Substitutions in a nanobody against a UPF0033 domain-containing protein

The target was a UPF0033 domain-containing protein: MAEQKVDVKGETCPVPLVEARKALRKAAPGDIVEIEGTHPASKKEIPMAVEALGLELVDIQEKNGVWTIKIRK

The starting nanobody, numbered sequentially rather than by an antibody scheme, was: QVQLQESGGGLVQPGGSLRLSCAASGSISGYTVLGWYRQAPGKQREPVAISHPSGGADYAEPVKGRFTISRDNAQNKVYLQMNSLKPEDTAVYYCWLYDFLEDEESWGQGTQVTVSS

Folding the sequences together gives this model.
Amino acid sequence: MAEQKVDVKGETCPVPLVEARKALRKAAPGDIVEIEGTHPASKKEIPMAVEALGLELVDIQEKNGVWTIKIRK
Amino acid sequence: QVQLQESGGGLVQPGGSLRLSCAASGSISGYTVLGWYRQAPGKQREPVAISHPSGGADYAEPVKGRFTISRDNAQNKVYLQMNSLKPEDTAVYYCWLYDFLEDEESWGQGTQVTVSS
């Protein structure tokens, strides 16, 4: 089981969504993809898209304007 | 597979306005990102305006306050209203779509916008 980190701090749409999806495509079943960003709309949109793919949303956290989202493939 | 076709480009004088339209050949879902990119001669293709699935938009700094993106999911269209055009806005403008569910990207063929006296 592997973990992949994706850093999209400072990026706006579409970059956080696109990079998150690419990481999920490359991940093996059971892997964790962790996305770190600052774009408020992407914090909302990524979990919605993850649910639409039928994947598990493991965790969402935010500290000092930086959010992290963990997804299990 | 979504195909995109732009229209509305042309020659316009500085300070003028144009409205670009982009028609999509298929359904636009609530997980589809839509936008406009441009490529000026000798430069890399750059984002101009991106319409979020959740209803907001992001704009490149040079166009903020002058350009407005809108989308009509029912008609499968996206628009770019360009006001106060400047010579530096001269570029080929591309309609762009990203389908998150399929992880697929689509580009239009481009429409030329030329801002010149």
């Amino acid at each position: 089981m592997a973990e992949q980190k994706v850093d999209v701090k400072g990026e706006t749409c579409p970059v956080p969504l696109v990079e998150a999806r690419k990481a999920l495509r490359k991940a093996a079943p059971g892997d964790i993809v962790e996305i770190e960003g600052t774009h408020p709309a992407s914090k909302k949109e990524i979990p919605m898209a993850v649910e639409a793919l039928g994947l598990e949303l493991v965790d969402i956290q935010e500290k000092n304007g930086v959010w992290t989202i963990k997804i299990r493939k | 597979q979504v195909q995109l076709q732009e229209s509305g480009g042309g020659l316009v004088q500085p300070g003028g306005s144009l409205r670009l339209s982009c028609a999509a050949s298929g359904s636009i879902s609530g997980y589809t990102v839509l936008g406009w990119y441009r490529q000026a001669p000798g430069k890399q293709r750059e984002p101009v305006a991106i319409s979020h699935p959740s209803g907001g938009a992001d704009y490149a700094e040079p166009v903020k306050g002058r350009f407005t993106i809108s989308r009509d999911n029912a008609q499968n269209k996206v628009y770019l209203q360009m006001n106060s055009l400047k010579p530096e806005d001269t570029a080929v403008y591309y309609c762009w779509l990203y389908d998150f569910l399929e992880d697929e990207e689509s580009w239009g063929q481009g429409t030329q916008v030329t801002v010149s006296s």

All structures and binding effects described here were computed, and none was measured.

1. D103S, in the binder's CDR3, was predicted to bind worse than the starting design. The aspartate had rested against the target's helical R21 and R25, forming a salt bridge with R25. Serine kept only the R21 contact, so losing the charge pair was the likely cost in this setting. The starting design remained the incumbent.

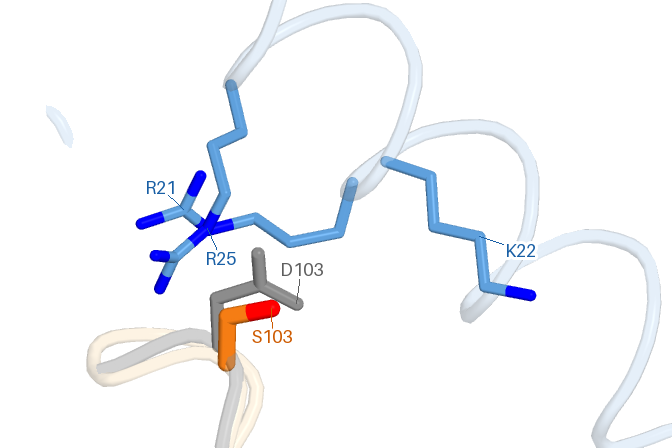
D103S is shown with the old side chain in gray, the new one in orange, and target R21, K22 and R25 in blue. Throughout, dashed lines are the polar contacts of just the one model drawn; a bond that most other predictions lack is treated as absent in the text.

2. Y31L, in CDR1, was predicted to be neutral. Tyrosine had covered target A49 and A52, whereas leucine lay against M48 and A49. One nonpolar contact on this helical surface apparently served about as well as another, and the incumbent kept its tyrosine.

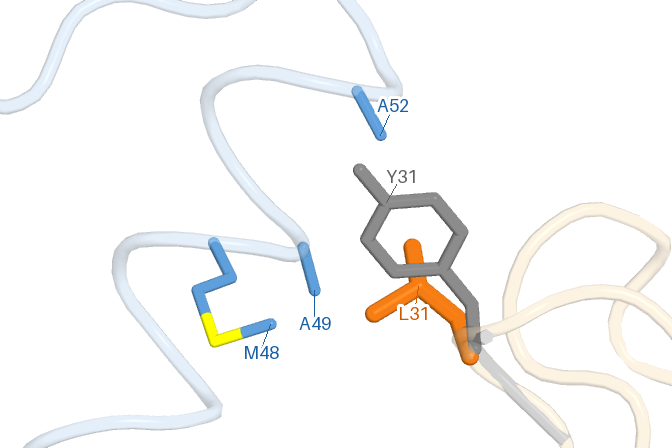
Y31L is shown beside target M48, A49 and A52.

3. V33I+D58E+F100I left computed binding about the same. In CDR1, I33 settled against target P14 and L17, which valine had only grazed. In CDR2, E58 kept the hydrogen bond to target H39 and added packing there. In CDR3, I100 retained target L17 and a backbone hydrogen bond to R21 but gave up the ring's packing against R21, A49 and L53, and binder Y31 also left A49. Gains and losses may have cancelled, and nothing was carried forward.

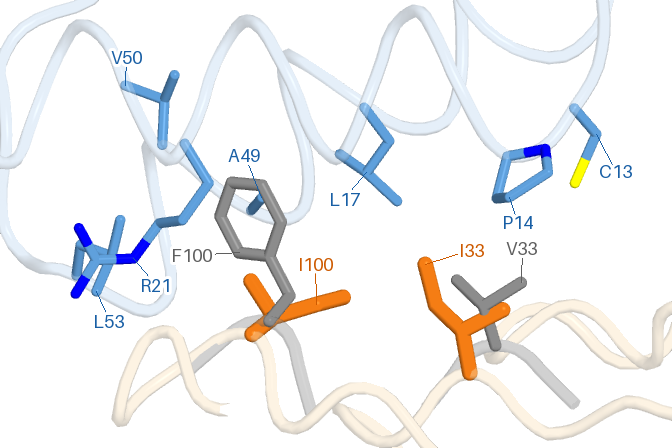
F100I and V33I are shown with target residues including P14, L17, R21, A49 and L53.

4. P53K+F100S+L101E was predicted to bind far worse. Binder F100 and L101 had together covered target L17, A49, A52 and L53, while P53 in CDR2 had only brushed L17 and E45. The new design could not be placed reliably, so its contacts were unknown. Polar side chains may have suited that hydrophobic patch poorly, but no substitution could be blamed individually.

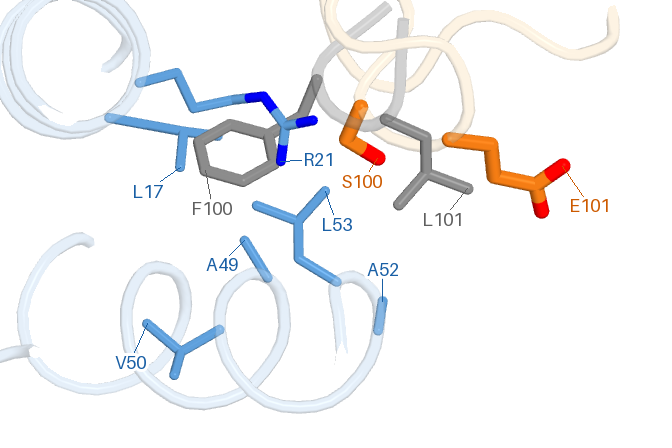
F100S and L101E are shown with target residues including L17, R21, A49, A52 and L53.

5. With Y98F, in CDR3, computed binding went up. Phenylalanine lay against target V18 and R21 just as tyrosine had, and binder P53 gained contact with target E45. The hydroxyl may have been unfavorable beside valine and the aliphatic stem of arginine, although the contacts did not establish this. This design became the incumbent.

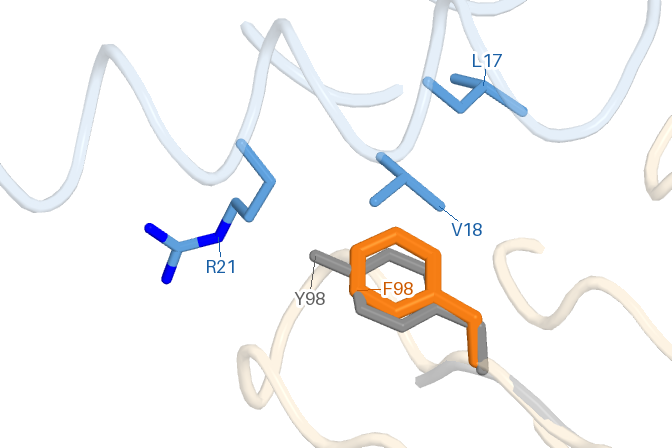
Y98F is shown beside target L17, V18 and R21.

6. V33I+D58E+F100I, now combined with F98, was predicted to be deleterious. I33 again met target P14 and L17, E58 added a hydrogen bond to the backbone of target C13, and binder H52 gained one to target E45. However, I100 lost packing against target R21, A49 and L53, and binder Y31 lost A49. The contacts did not explain why this previously neutral set now did harm, and the incumbent stood.

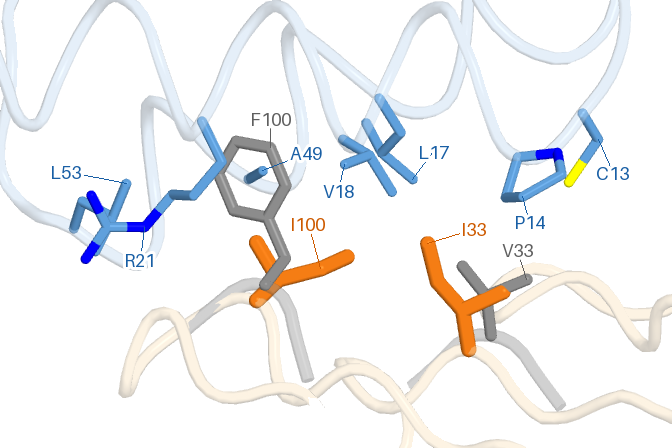
F100I and V33I are shown among target residues including P14, L17, V18, R21 and A49.

7. Computed binding fell sharply with P53A+F98Y+F100I. A53 made a backbone hydrogen bond to target E45, but neighboring binder S54 lost a hydrogen bond to that same glutamate. Y98 exchanged target R21 for L17, I100 no longer packed against target R21 or L53, and binder Y31 left target M48 and A49. Undoing Y98F plausibly contributed, though its share could not be separated.

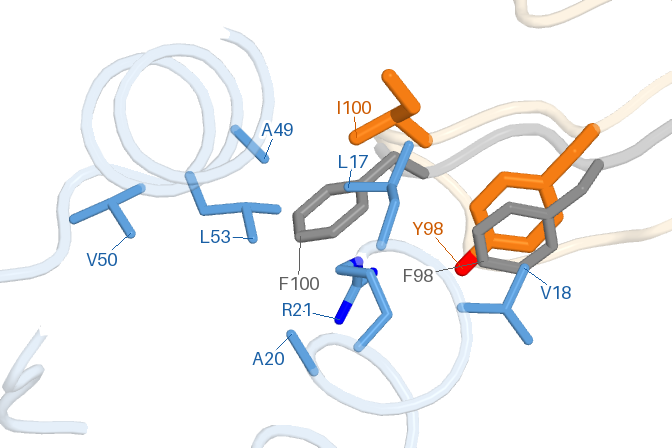
F100I and F98Y are shown with target residues including L17, V18, R21, A49 and L53.

8. D58E+F100I+D103S was predicted to bind better. The longer E58 both hydrogen-bonded to and leaned on target H39, I100 lay against target L17, E45 and A49, and binder H52 gained contact with target A41 and a hydrogen bond to E45. Losses included the salt bridge from position 103 to target R25 and the backbone hydrogen bond from position 100 to target R21. Since D103S alone had been deleterious, and the other substitutions had appeared in unimproved designs, the benefit seemed to depend on context. All three joined F98 in the new incumbent.

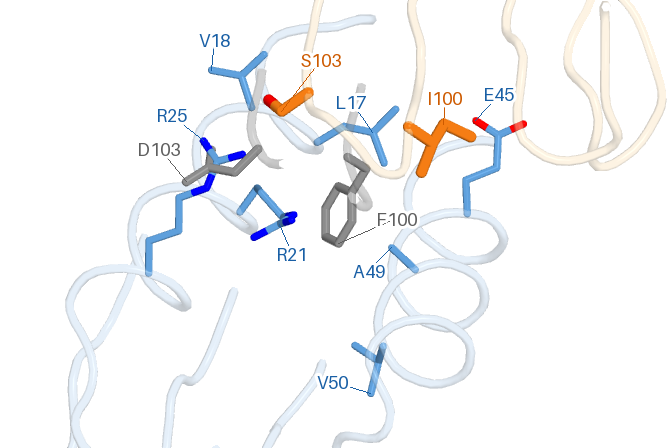
F100I and D103S are shown with target residues including L17, R21, R25, E45 and A49.

9. P53A+S54F+G56S, all in CDR2, was predicted to be strongly deleterious. S54 had hydrogen-bonded to target E45 through both backbone and side chain. Phenylalanine lay against target K44, E45 and M48 but made neither bond, A53 only skimmed E45, and position 56 still had no lasting contact. Depriving a carboxylate of polar partners was a plausible cause, though S54F was not tested alone.

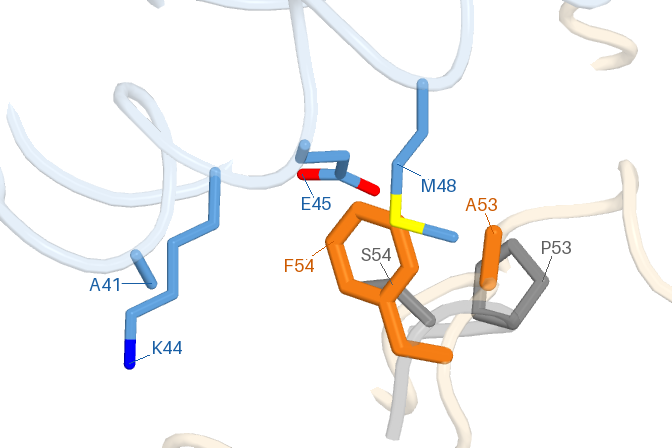
S54F and P53A are shown near target A41, K44, E45 and M48, with the old binder laid onto the new pose.

10. I50G, in CDR2, sent computed binding far down. In the incumbent, the isoleucine had made only glancing contact with target C13, and glycine made no persistent contact, so direct interactions did not explain the size of the drop. The side chain may have supported neighboring binder residues, or glycine may have loosened the backbone. I50 was retained.

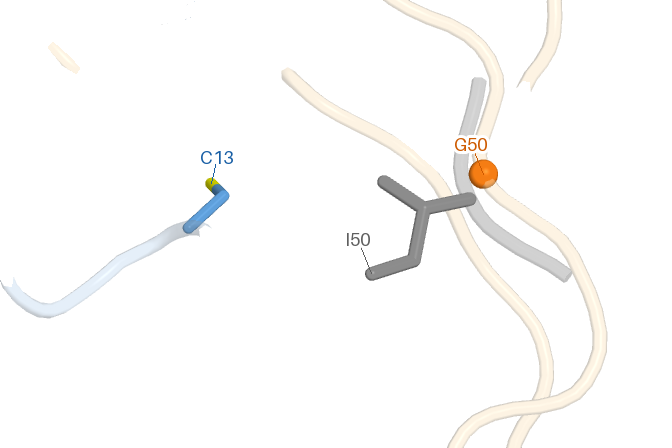
I50G is shown beside target C13.

11. V33I+P53A was predicted to be beneficial. The larger I33 pressed against target C13 and E45, which valine had scarcely reached. A53 replaced proline's packing against target E45 with a backbone hydrogen bond, consistent with alanine having the amide hydrogen that proline lacks. Binder I100 also gained a backbone hydrogen bond to target R21. Neither substitution was isolated, and both were carried into the new incumbent.

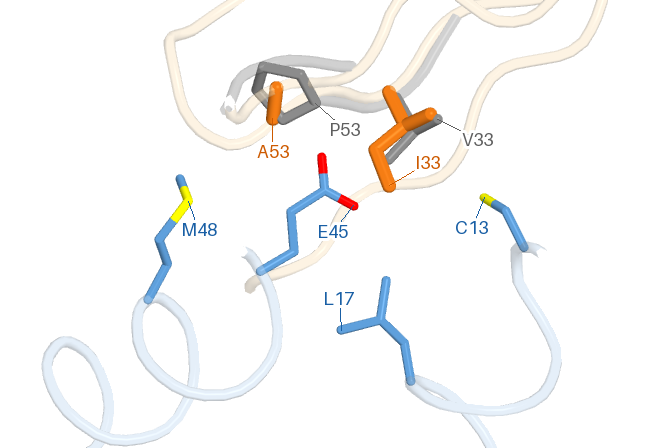
V33I and P53A are shown with target C13, L17, E45 and M48.

12. The design with H52N, in CDR2, was predicted to bind much worse. Histidine had touched target C13, A41 and E45 while hydrogen-bonding to E45. Asparagine preserved the E45 interactions but lost the others, the binder shifted on the target, and its I33 moved from target C13 and E45 to L17. The ring's shape apparently mattered beyond its hydrogen bond, and H52 stayed.

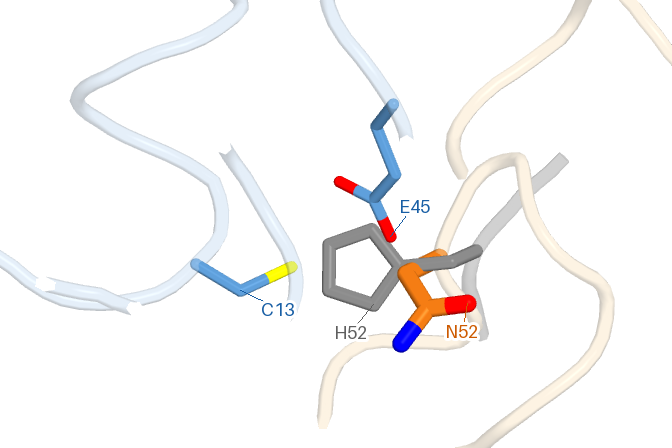
H52N is shown near target C13 and E45, with the old binder laid onto the new pose.

13. Computed binding went down steeply with S54G+I100G. S54 had hydrogen-bonded to target E45 and touched K44, while I100 had rested against target E45 and A49 with its backbone bonded to R21. No dependable arrangement of the new complex emerged. Removing both side chains around the target glutamate, or making both loops more flexible, could have been responsible.

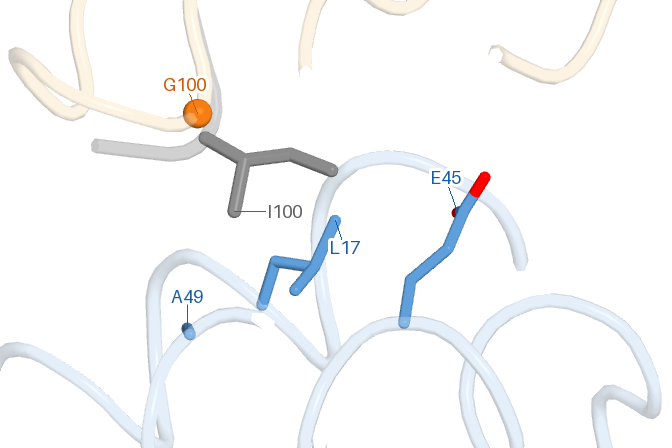
I100G is shown near target L17, E45 and A49, with the variant laid onto the earlier design's pose.

14. E58D+I100F, which restored two starting residues, was predicted to be highly deleterious. D58 lost its hold on target H39 and touched C13 instead. F100 recovered packing against target L17, R21 and L53 but left E45, while binder I33 lost target C13 and E45 and binder H52 lost target A41. The ring's broader contact was evidently not enough, perhaps because the pair disturbed the fit around target H39 and E45.

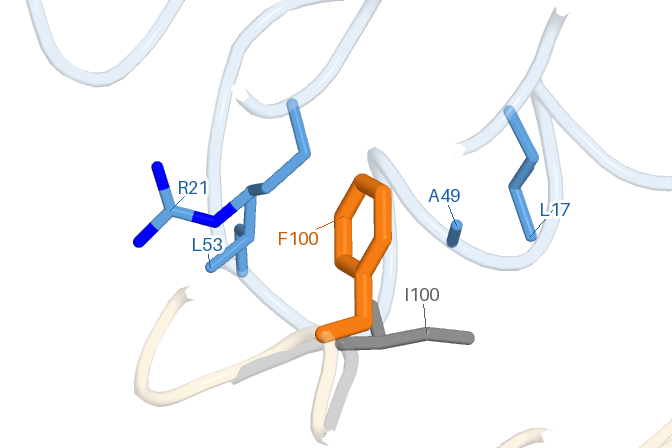
I100F is shown near target L17, R21, A49 and L53, with the old binder laid onto the new pose.

15. F98W was predicted to bind worse than the incumbent. Phenylalanine had spanned target P14, in a loop, and the helical L17 and V18. Tryptophan kept P14 and V18 but lost L17, and binder E102 lost its backbone hydrogen bond to target R25. The bulkier ring probably fitted this nonpolar patch less closely.

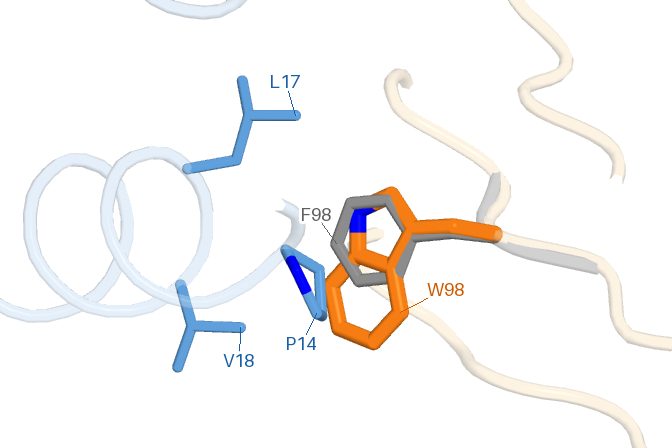
F98W is shown beside target P14, L17 and V18.

16. With A53G+F98L, computed binding dropped a long way. G53 lacked alanine's backbone hydrogen bond to target E45, and binder S54 lost its own bonds to E45 along with its contact with target K44. L98 reached target L17 but no longer P14 or V18. Either a looser CDR2 or the smaller side chain in CDR3 could have accounted for the decline.

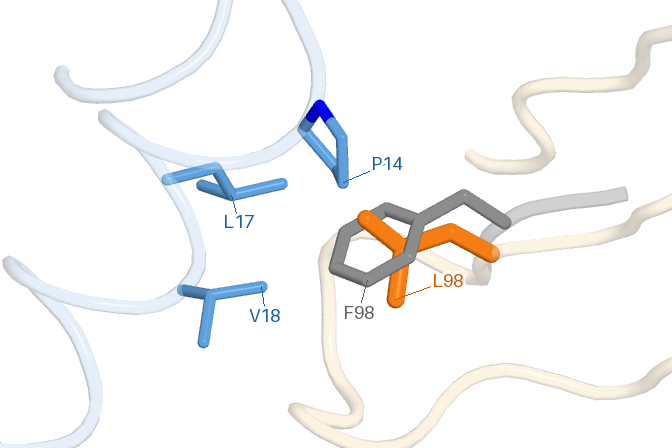
F98L is shown beside target P14, L17 and V18.

17. F98V alone was predicted to bind far worse. Valine only grazed target P14, where phenylalanine had covered P14, L17 and V18. Binder I100 moved from target E45 to M48 and binder L101 picked up target A49 and A52, without making up the loss. Hydrophobicity alone seemed insufficient at position 98 when the side chain was too short to span the patch.

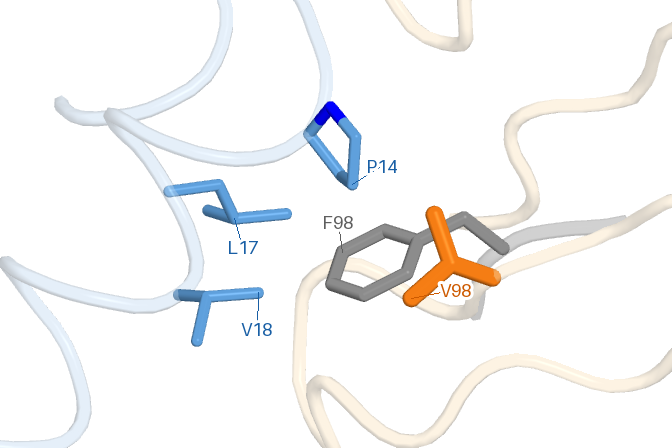
F98V is shown beside target P14, L17 and V18.

18. E58D+E102R was predicted to be strongly deleterious. The shorter D58 kept a hydrogen bond to target H39 but no longer packed against it. In CDR3, R102 lost the backbone hydrogen bond that glutamate had made to target R25 and only brushed R21. A positive charge near those arginines may have been repelled, though the effects of the two substitutions could not be separated. The incumbent was unchanged.

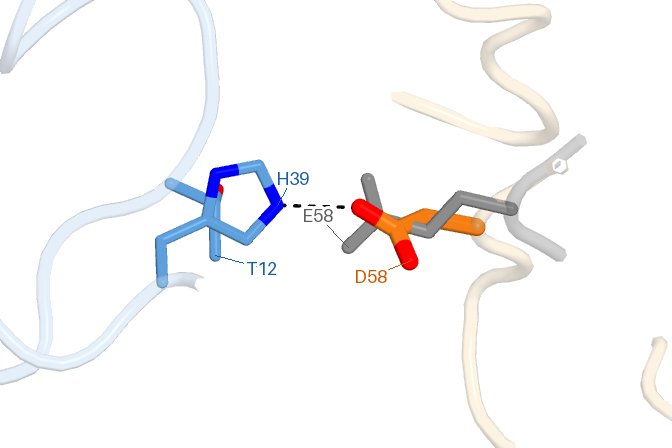
E58D is shown beside target T12 and H39.

The best design overall was design 11, which carried V33I+P53A+D58E+Y98F+F100I+D103S, had a confidently modelled interface and was predicted to bind far better than the start: QVQLQESGGGLVQPGGSLRLSCAASGSISGYTILGWYRQAPGKQREPVAISHASGGAEYAEPVKGRFTISRDNAQNKVYLQMNSLKPEDTAVYYCWLFDILESEESWGQGTQVTVSS

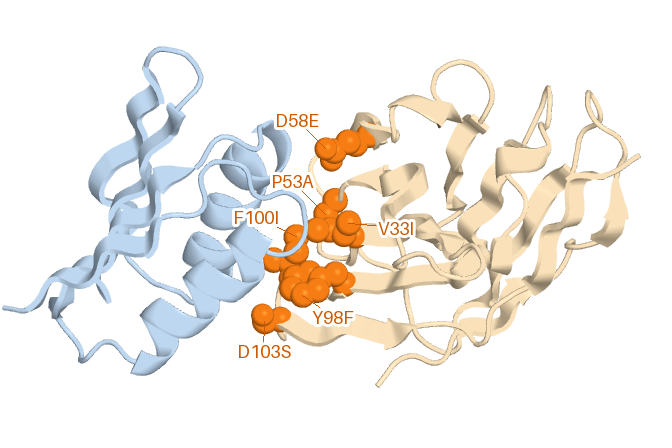
The whole final complex is shown with the target in pale blue, the binder in pale orange and the side chains that differ from the start as orange spheres.

The predictions favored a binder that surrounded target E45 with hydrogen bonds and close packing. Binder H52, the backbone of A53 and the small, polar S54 supplied the bonds, while the branched, nonpolar I33 and I100 supplied packing. They also favored phenylalanine at binder position 98, over target P14, L17 and V18, ahead of tyrosine, tryptophan and especially valine. Glutamate at position 58 appeared to suit target H39, although the preferences at binder positions 33, 53, 54, 58 and 100 rested on combined substitutions. The CDR3 backbone from 100 to 102 engaged target R21 and R25, and position 31 accepted either tyrosine or leucine in the starting design.

The predictions argued against replacing the ring of binder H52 with asparagine or stripping the side chain from I50, despite its minimal contact with the target. They also disfavored combinations that removed the S54 hydroxyl, put serine or glycine at position 100, shortened E58 or brought a positive charge toward the target's arginines. Because the same substitutions fared differently in different backgrounds, the favored residues were best regarded as a set.